# A nanobody against a DinB family protein

The target is a DinB family protein from Cyclobacteriaceae, or possibly one domain of it.

Target sequence: MNLQNKENWIEKMETLVEEQLETSTKIFQNLAEEALIFSDSGNWSITACLDHLNSYAAFYLPRIKKVLESSKSEKDTSSIRLSWIGSYFINMMKPVENGKKFKAIKKHYPNVQNAAPYQIVAEFIDYLEEIQEILLKARGKDLNKGSISSSISSLVLLRPCDAIEFLLVHNQRHVIQAKYQLKAYQDLHPKKKEN

The binder is a nanobody of 125 residues, with binding loops CDR1, CDR2 and CDR3.

Starting binder: QVQLVESGGGSVQAGGSLRLSCAASGSTDSIAIMGWFRQAPGKEREGVAALLRIFEPTYYADSVKGRFTVSLDNAKNTVYLQMNSLKPEDTALYYCAAARKSNIDPFDLSDYDYWGQGTQVTVSA

Here is the predicted structure of the unmutated complex.
């Protein structure tokens, strides 16, 4: 099993969310609407990527919080033990180990036809801040106990640590994808003033 | 309730192959993980292989990686263990087990809800 020091694991998760938050507040939030909705054939726009991620956060964050709130305080949980299934799904989201595109399930497919792009970015930022709050409280909680049903199937259960890391790694995959769309837009608009 | 019935055990010379089967019956829709365990005389029961029924990812003990393959026939509710390149140290009573929770350690015996009665595998030098 995938055994890790709890504080080191939390610091890694905090680093991920801080990087995603910095990208969102310093870059995505400051882009013109045209850049946020830009999509070339077959690729999601920045807005579509973030709407997809917001759908995951909307599903998982309430469930994670519920399990952690019902958890008894701490005690001697100085380690993180990702489940075998949690590790499988986390690894599937990493770009290097999985060269295949993974199709979004229908529940999480983005719907941006009539969306407000800046609202979607603001919503993502709000979810990232919510994850930061969860991580602050996580230091006092046993993250190896509890069960969270996945959005894929009720037969697939995740531990709180599985769900948190999955969410942040999946976020990172699509934040990277969104950055590629920004690059594509910038290549077509060489004097674009963006940050 | 779930019933598990193993079959396919027997005697074989080292280097040989056997295929174990585990037929599940009853309320099998609630089963997330199917696993294989073994117990040699005088030793504790240990995990051999496990499979999640969704997407069928697999997990193996280091001692059997590359030699054993677990697979599932969902239509028959049957999990298989193909054992190739058998060694005398593979001699054991082999058990099929099933768990309703997927967020478990696949080789922790206490995480499995249902157990078969076992099938003997004997590998002679």
């Amino acid at each position: 099993m995938n055994l890790q020091n709890k504080e080191n694991w939390i610091e890694k998760m905090e680093t991920l969310v801080e990087e995603q938050l910095e990208t969102s507040t310093k870059i995505f939030q400051n882009l013109a609407e045209e850049a946020l909705i830009f999509s070339d054939s077959g690729n999601w726009s920045i807005t579509a990527c973030l709407d997809h991620l917001n759908s995951y956060a909307a599903f998982y964050l309430p469930r994670i919080k519920k399990v952690l709130e019902s958890s008894k305080s701490e005690k001697d949980t100085s380690s993180i033990r990702l489940s075998w299934i949690g590790s499988y799904f986390i690894n599937m989201m990493k770009p290097v180990e999985n060269g295949k595109k993974f199709k979004a399930i229908k529940k999480h497919y983005p719907n941006v036809q009539n969306a407000a792009p800046y609202q979607i970015v603001a919503e993502f930022i709000d979810y990232l801040e919510e994850i930061q709050e969860i991580l602050l409280k996580a230091r006092g909680k046993d993250l190896n106990k509890g069960s969270i049903s996945s959005s894929i199937s009720s037969l697939v259960l995740l531990r709180p640590c599985d769900a948190i890391e999955f969410l942040l790694v999946h976020n990172q995959r699509h934040v990277i994808q969104a950055k590629y769309q920004l690059k594509a837009y910038q290549d077509l608009h060489p004097k674009k003033k963006e940050n | 309730q779930v019933q598990l019935v193993e079959s396919g055990g027997g005697s074989v010379q080292a280097g040989g192959s056997l295929r174990l089967s585990c037929a599940a019956s009853g309320s099998t829709d609630s089963i997330a993980i199917m696993g294989w365990f073994r117990q040699a005389p005088g030793k504790e029961r240990e995990g051999v292989a496990a499979l999640l029924r969704i997407f069928e990812p697999t997990y193996y003990a280091d001692s059997v990686k590359g030699r054993f393959t677990v697979s599932l026939d969902n239509a028959k509710n049957t999990v298989y263990l193909q054992m190739n390149s058998l060694k005398p140290e593979d001699t054991a009573l082999y058990y099929c087990a099933a768990a309703r929770k997927s967020n478990i350690d696949p080789f922790d015996l206490s995480d499995y809800d249902y157990w078969g009665q076992g099938t003997q595998v004997t590998v002679s030098a």

The site on the target combines a helical stretch (Trp84, Ile85, Tyr88, Phe89 and Met92) with loop residues, including Gly146, Ser147, Ile152 and the run from Leu155 to Arg159. Numbering is sequential along each chain and follows no antibody scheme.

Every structure and every statement about binding here comes from computation, not measurement. Each candidate is made from, and compared with, the best design so far, called the reference.

## The three CDRs against the helix and loop

With S102M in CDR3, the candidate is predicted to bind far worse. The binder's Ser102 hydrogen-bonds to the backbone of target Leu155 and Leu157, whereas the methionine version has no reliable pose. A long side chain probably cannot fit so close to the target's main chain.

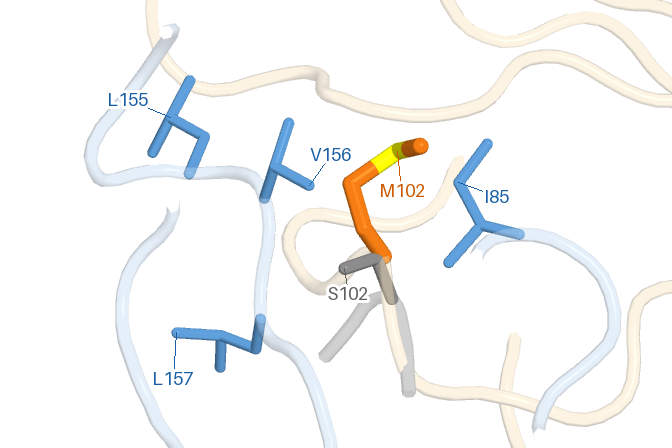
S102M near target Ile85, Leu155, Val156 and Leu157, with the old side chain gray, the new one orange and target residues blue. In every panel, a dashed line is a polar contact in that particular model; the text goes by what most predictions agree on, which may be fewer bonds.

The substitution Y59W in CDR2 gives a poorer predicted binder. Tyr59 rests against target Trp84, and with tryptophan in its place the complex cannot be modelled with confidence. The larger ring may be hard to accommodate.

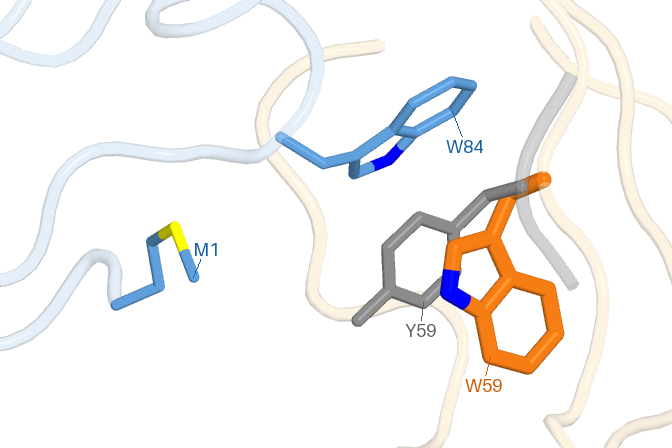
Y59W beside target Met1 and Trp84.

I31N in CDR1 leaves predicted affinity about the same, so the reference stands. Isoleucine and asparagine both only graze target Leu155, which may be why a change in polarity matters so little.

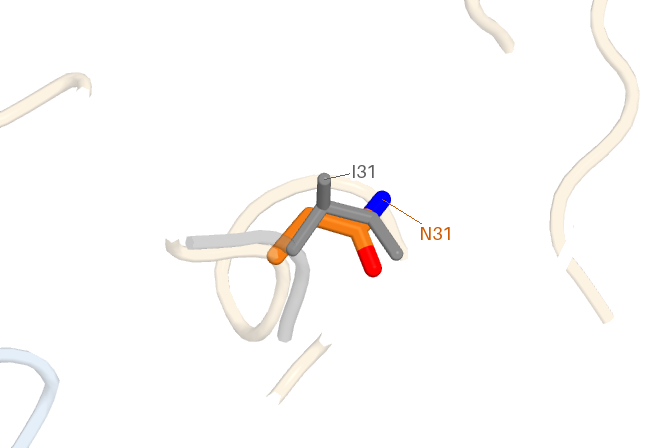
I31N, with no target residue near enough to draw.

Under L52I in CDR2, the modelled interface deteriorates. Leu52 packs against target Ile85, but its isomer yields no trustworthy pose. Isoleucine is equally hydrophobic and branches nearer the backbone, so shape is the likely problem.

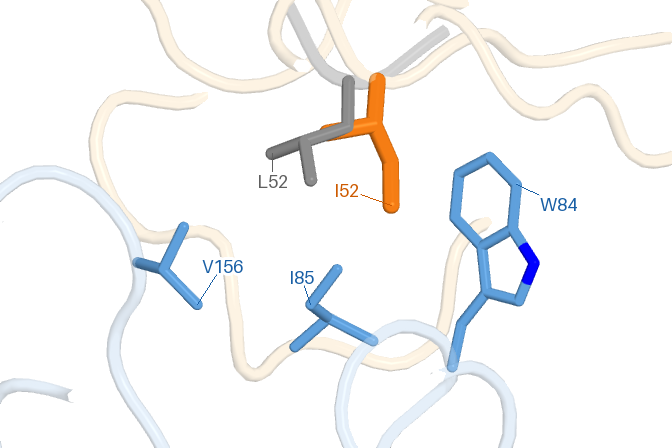
L52I among target Trp84, Ile85 and Val156.

Together, P57W in CDR2 and N103P in CDR3 give a far better predicted binder, which becomes the reference. Pro57 touches target Tyr88, while Trp57 spreads across Tyr88, Phe89 and Met92, a hydrophobic surface suited to a broad ring. Asn103 hydrogen-bonds to target Gly146, Ser147 and Arg159 and packs along Leu157 to Arg159. Pro103 gives all this up and merely brushes Trp84.

Nearby, the backbone of binder Thr58 gains a hydrogen bond to target Tyr88, Lys101 reaches Leu155, and Ser102 now bonds to Leu155 through its own backbone. Binder Ala50 and Ile54 lose their packing on Trp84 and Val156, respectively. This comparison cannot divide the credit between the substitutions.

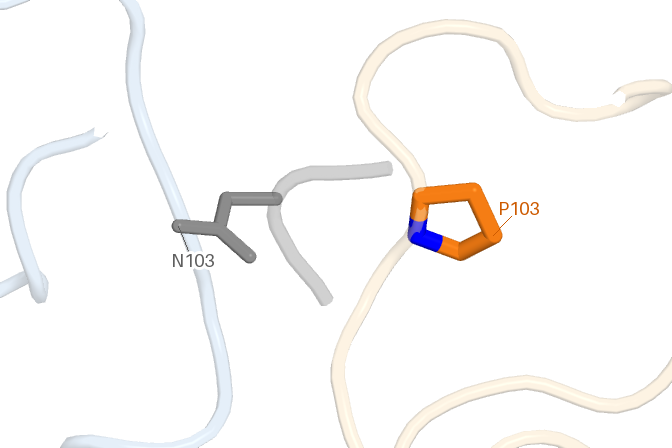
N103P, with the old binder overlaid on the new pose and no target residue near enough to draw.

## CDR3 and its neighbors at the interface

Predicted affinity is lower with P106R. Pro106 lies against target Trp84, whereas arginine sits against target Arg81, bringing positive charges together. Repulsion and lost packing plausibly outweigh a new salt bridge between binder Asp105 and target Arg159.

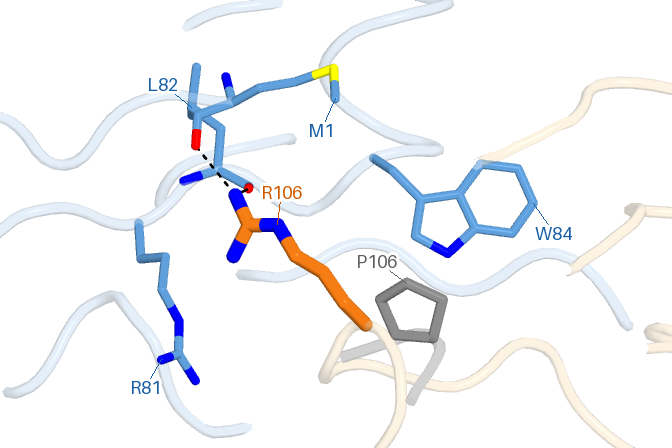
P106R near target Met1, Arg81, Leu82 and Trp84, with the old binder overlaid on the new pose.

The candidate combining Y59F and S102E is predicted to bind far worse. The reference has Tyr59 on target Trp84 and Ser102 bonded to the Leu155 and Leu157 backbone, but this candidate has no dependable pose. Glutamate may crowd that backbone, as suspected for methionine, although loss of the tyrosine hydroxyl could also contribute.

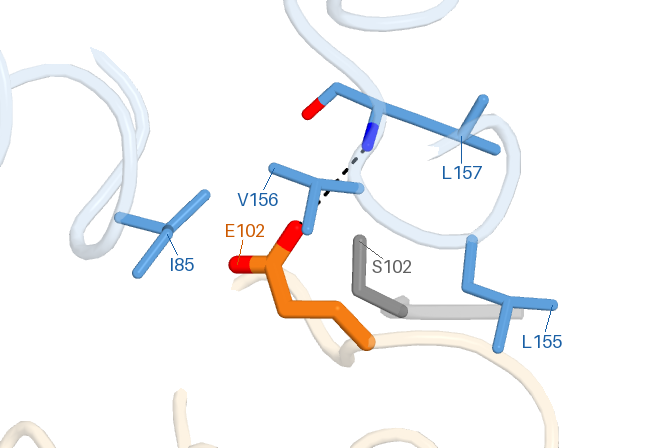
S102E near target Ile85, Leu155, Val156 and Leu157.

R100K in CDR3 makes little difference to the modelled interface and is not kept. Both side chains are positive, and both have only glancing contact with target Leu155.

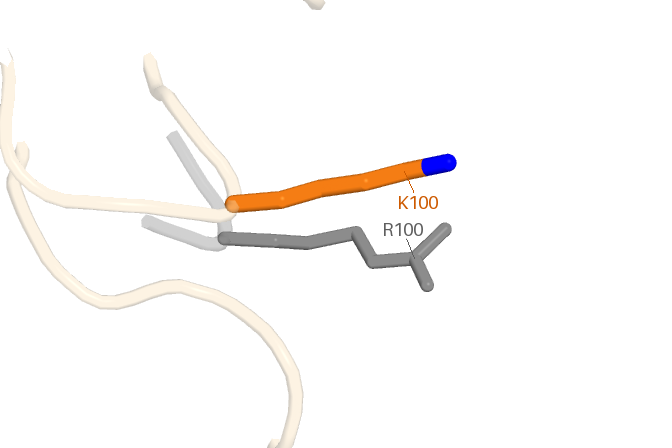
R100K, with no target residue within drawing range.

With I104T in CDR3, predicted affinity holds roughly level, and isoleucine stays. Ile104 packs on target Leu157, Leu158 and Arg159. Threonine keeps these partners, reaches Ser83 and hydrogen-bonds to Arg159. The polar gain may simply offset a smaller hydrophobic surface.

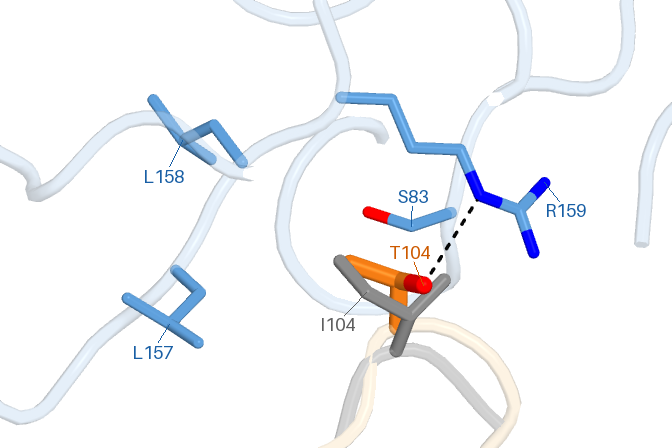
I104T with target Ser83, Leu157, Leu158 and Arg159.

## CDR2 and CDR3 along the hydrophobic surface

F55G in CDR2 makes the modelled interface deteriorate sharply. The binder's Phe55 nestles against target Phe89, Phe102 and Ile152, while glycine holds no lasting contact. Binder Trp57 picks up target Ile85, but this apparently cannot replace the missing ring.

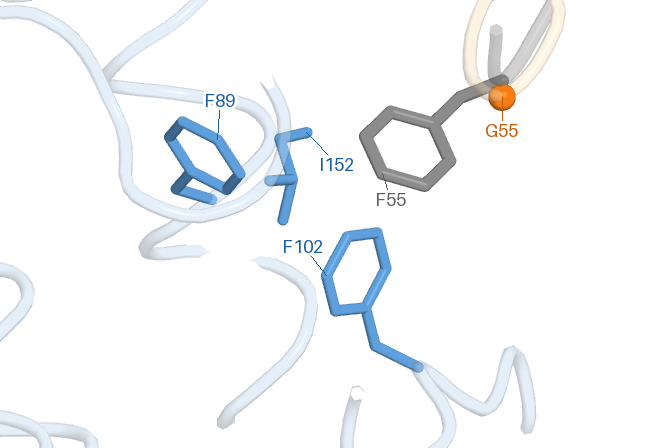
F55G beside target Phe89, Phe102 and Ile152.

The S102G candidate is predicted to bind about as well as the reference and is set aside. Glycine keeps the main-chain hydrogen bond with target Leu155 but loses serine's bond to Leu157, and binder Ile104 trades target Leu158 for Ser147. Taken with methionine and glutamate, this suggests that small size matters more here than the hydroxyl.

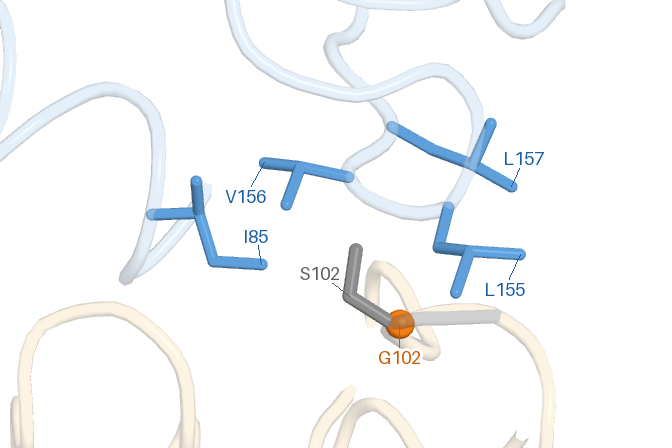
S102G near target Ile85, Leu155, Val156 and Leu157.

F55W produces a poorer predicted binder. Like phenylalanine, tryptophan packs on target Phe89 and Ile152, but it misses the target's Phe102. Since both removing and enlarging the ring are unfavorable, this patch seems to fit phenylalanine closely.

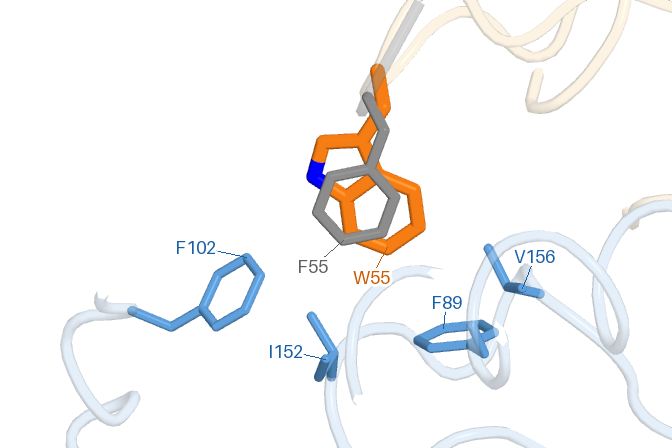
F55W among target Phe89, Phe102, Ile152 and Val156.

The modelled interface improves with I104H, and this candidate takes over as the reference. Histidine retains isoleucine's packing on target Leu157 to Arg159, extends it to Ser83 and Ser147, and hydrogen-bonds to Ser147 and the Gly146 backbone. A flat ring may cover this partly polar surface better than isoleucine or threonine.

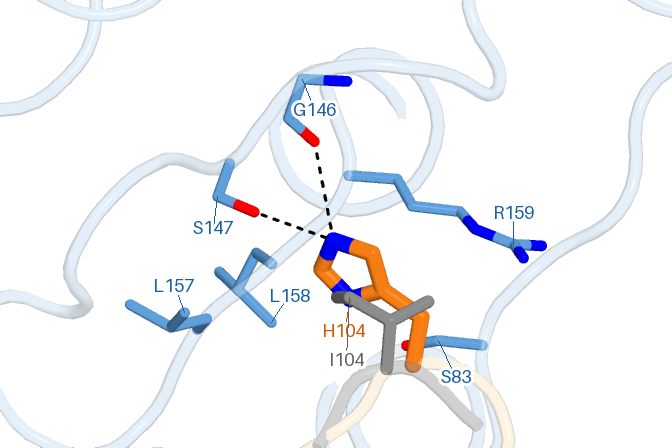
I104H with target Ser83, Gly146, Ser147 and Leu157 to Arg159.

## Around the target's Trp84

Predicted affinity is much lower after W57V. Where Trp57 spans target Tyr88, Phe89 and Met92, valine reaches only Trp84 and Tyr88. Binder Leu52 also loses contact with Trp84, and Thr58 loses its hydrogen bond to Tyr88. This single substitution supports the large ring's importance, though it does not reveal what Pro103 contributes.

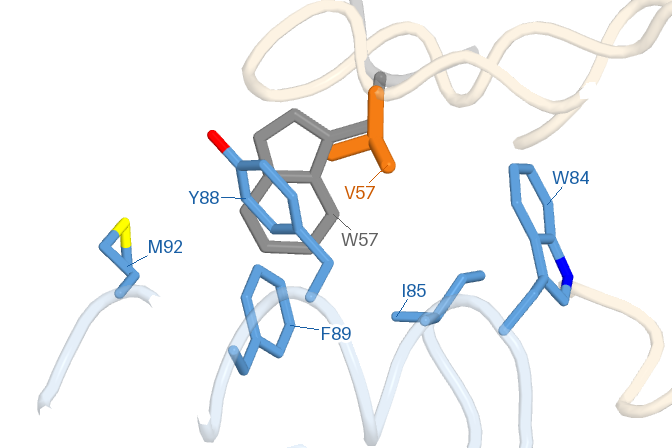
W57V against target Trp84, Ile85, Tyr88, Phe89 and Met92.

I33V in CDR1 yields a better predicted binder and is carried forward as the reference. Both side chains pack on target Trp84, but with valine, binder Ala50 regains Trp84 and Trp57 reaches Ile85. Removing a methyl group may let the neighboring residues settle closer.

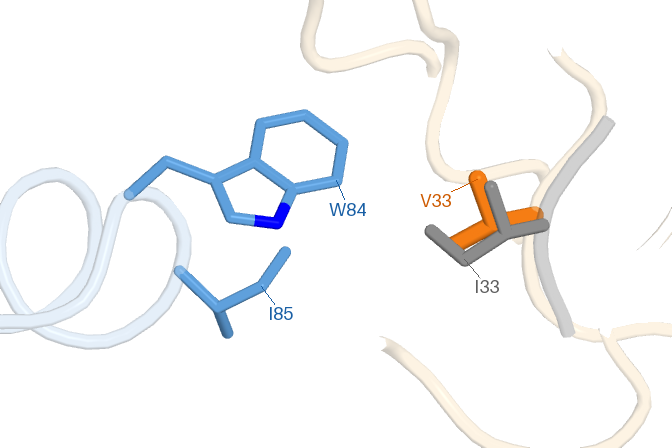
I33V next to target Trp84 and Ile85.

H104F leaves the modelled interface about as good as before, so histidine remains. Phenylalanine packs on the same target residues, loses the hydrogen bonds to Gly146 and Ser147, and forms a backbone-to-backbone bond with Trp84. Histidine's advantage over isoleucine may therefore owe more to ring shape than to its particular hydrogen bonds.

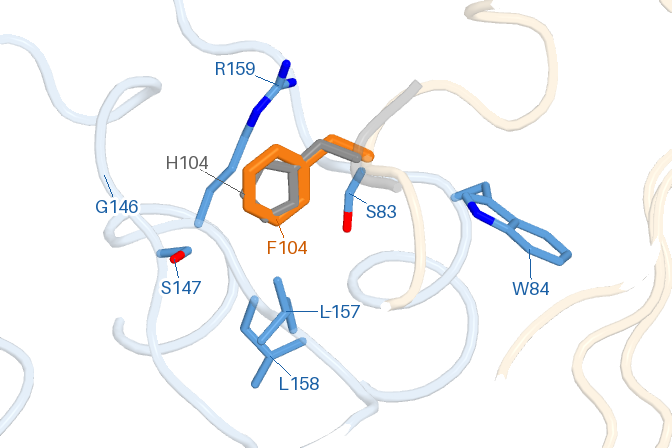
H104F with target Ser83, Trp84, Gly146, Ser147 and Leu157 to Arg159.

With I31P, predicted affinity hardly moves, and the reference is retained. Isoleucine's faint contact with target Leu155 disappears, as does the packing of binder Trp57 on Ile85. As with asparagine, position 31 appears to contribute little.

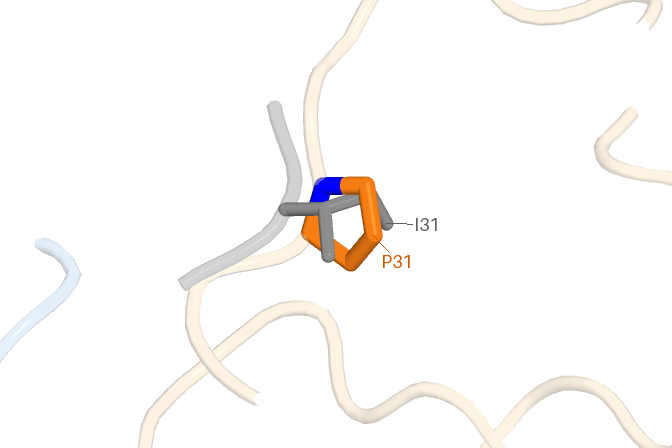
I31P, with no target residue close enough to show.

The L51D candidate, altered in CDR2, is predicted to bind worse and is dropped. Leucine and aspartate both just skim target Trp84, so direct contact does not explain this. However, binder Trp57 shifts from Ile85, Phe89 and Met92 toward Trp84, while Ile54 picks up target Ile152 and Phe55 picks up Tyr88. A charge at position 51 may disturb how CDR2 is supported.

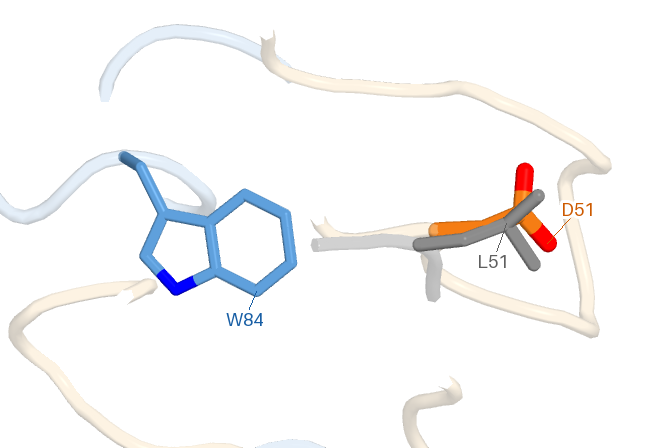
L51D near target Trp84.

## The complex as a whole

The best design overall carries I33V, P57W, N103P and I104H. It is predicted to bind far better than the starting nanobody, and its interface is modelled with confidence.

Final binder: QVQLVESGGGSVQAGGSLRLSCAASGSTDSIAVMGWFRQAPGKEREGVAALLRIFEWTYYADSVKGRFTVSLDNAKNTVYLQMNSLKPEDTALYYCAAARKSPHDPFDLSDYDYWGQGTQVTVSA

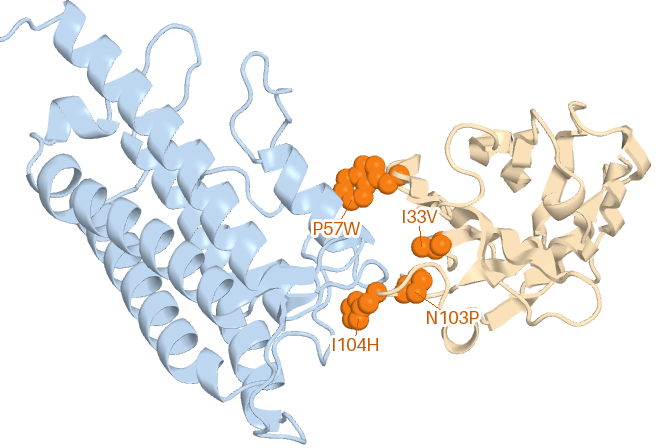
The final complex, with the target pale blue, the binder pale orange and side chains that differ from the start as orange spheres.

On the target's helical stretch, the predictions favor closely fitted hydrophobic side chains. Binder position 57 does best with tryptophan, covering Ile85, Tyr88, Phe89 and Met92. Position 55 prefers phenylalanine against Phe89 and Ile152, and position 52 prefers leucine against Ile85. Target Trp84 is surrounded by the binder's Val33, Ala50, Tyr59 and Pro106.

Along the target's loop, they favor a small residue, serine or glycine, at binder position 102 to pair with the Leu155 backbone. Position 104 suits a ring, histidine or phenylalanine, lying across Ser83, Ser147 and Leu157 to Arg159. Pro103 belongs to the best design but is never tested alone, and positions 31 and 100 tolerate the substitutions tried.

The predictions argue against long side chains at binder position 102, small ones at 55 or 57, tryptophan at 55 or 59, and isoleucine at 52. They also disfavor aspartate at 51 and arginine at 106, where it meets the target's Arg81.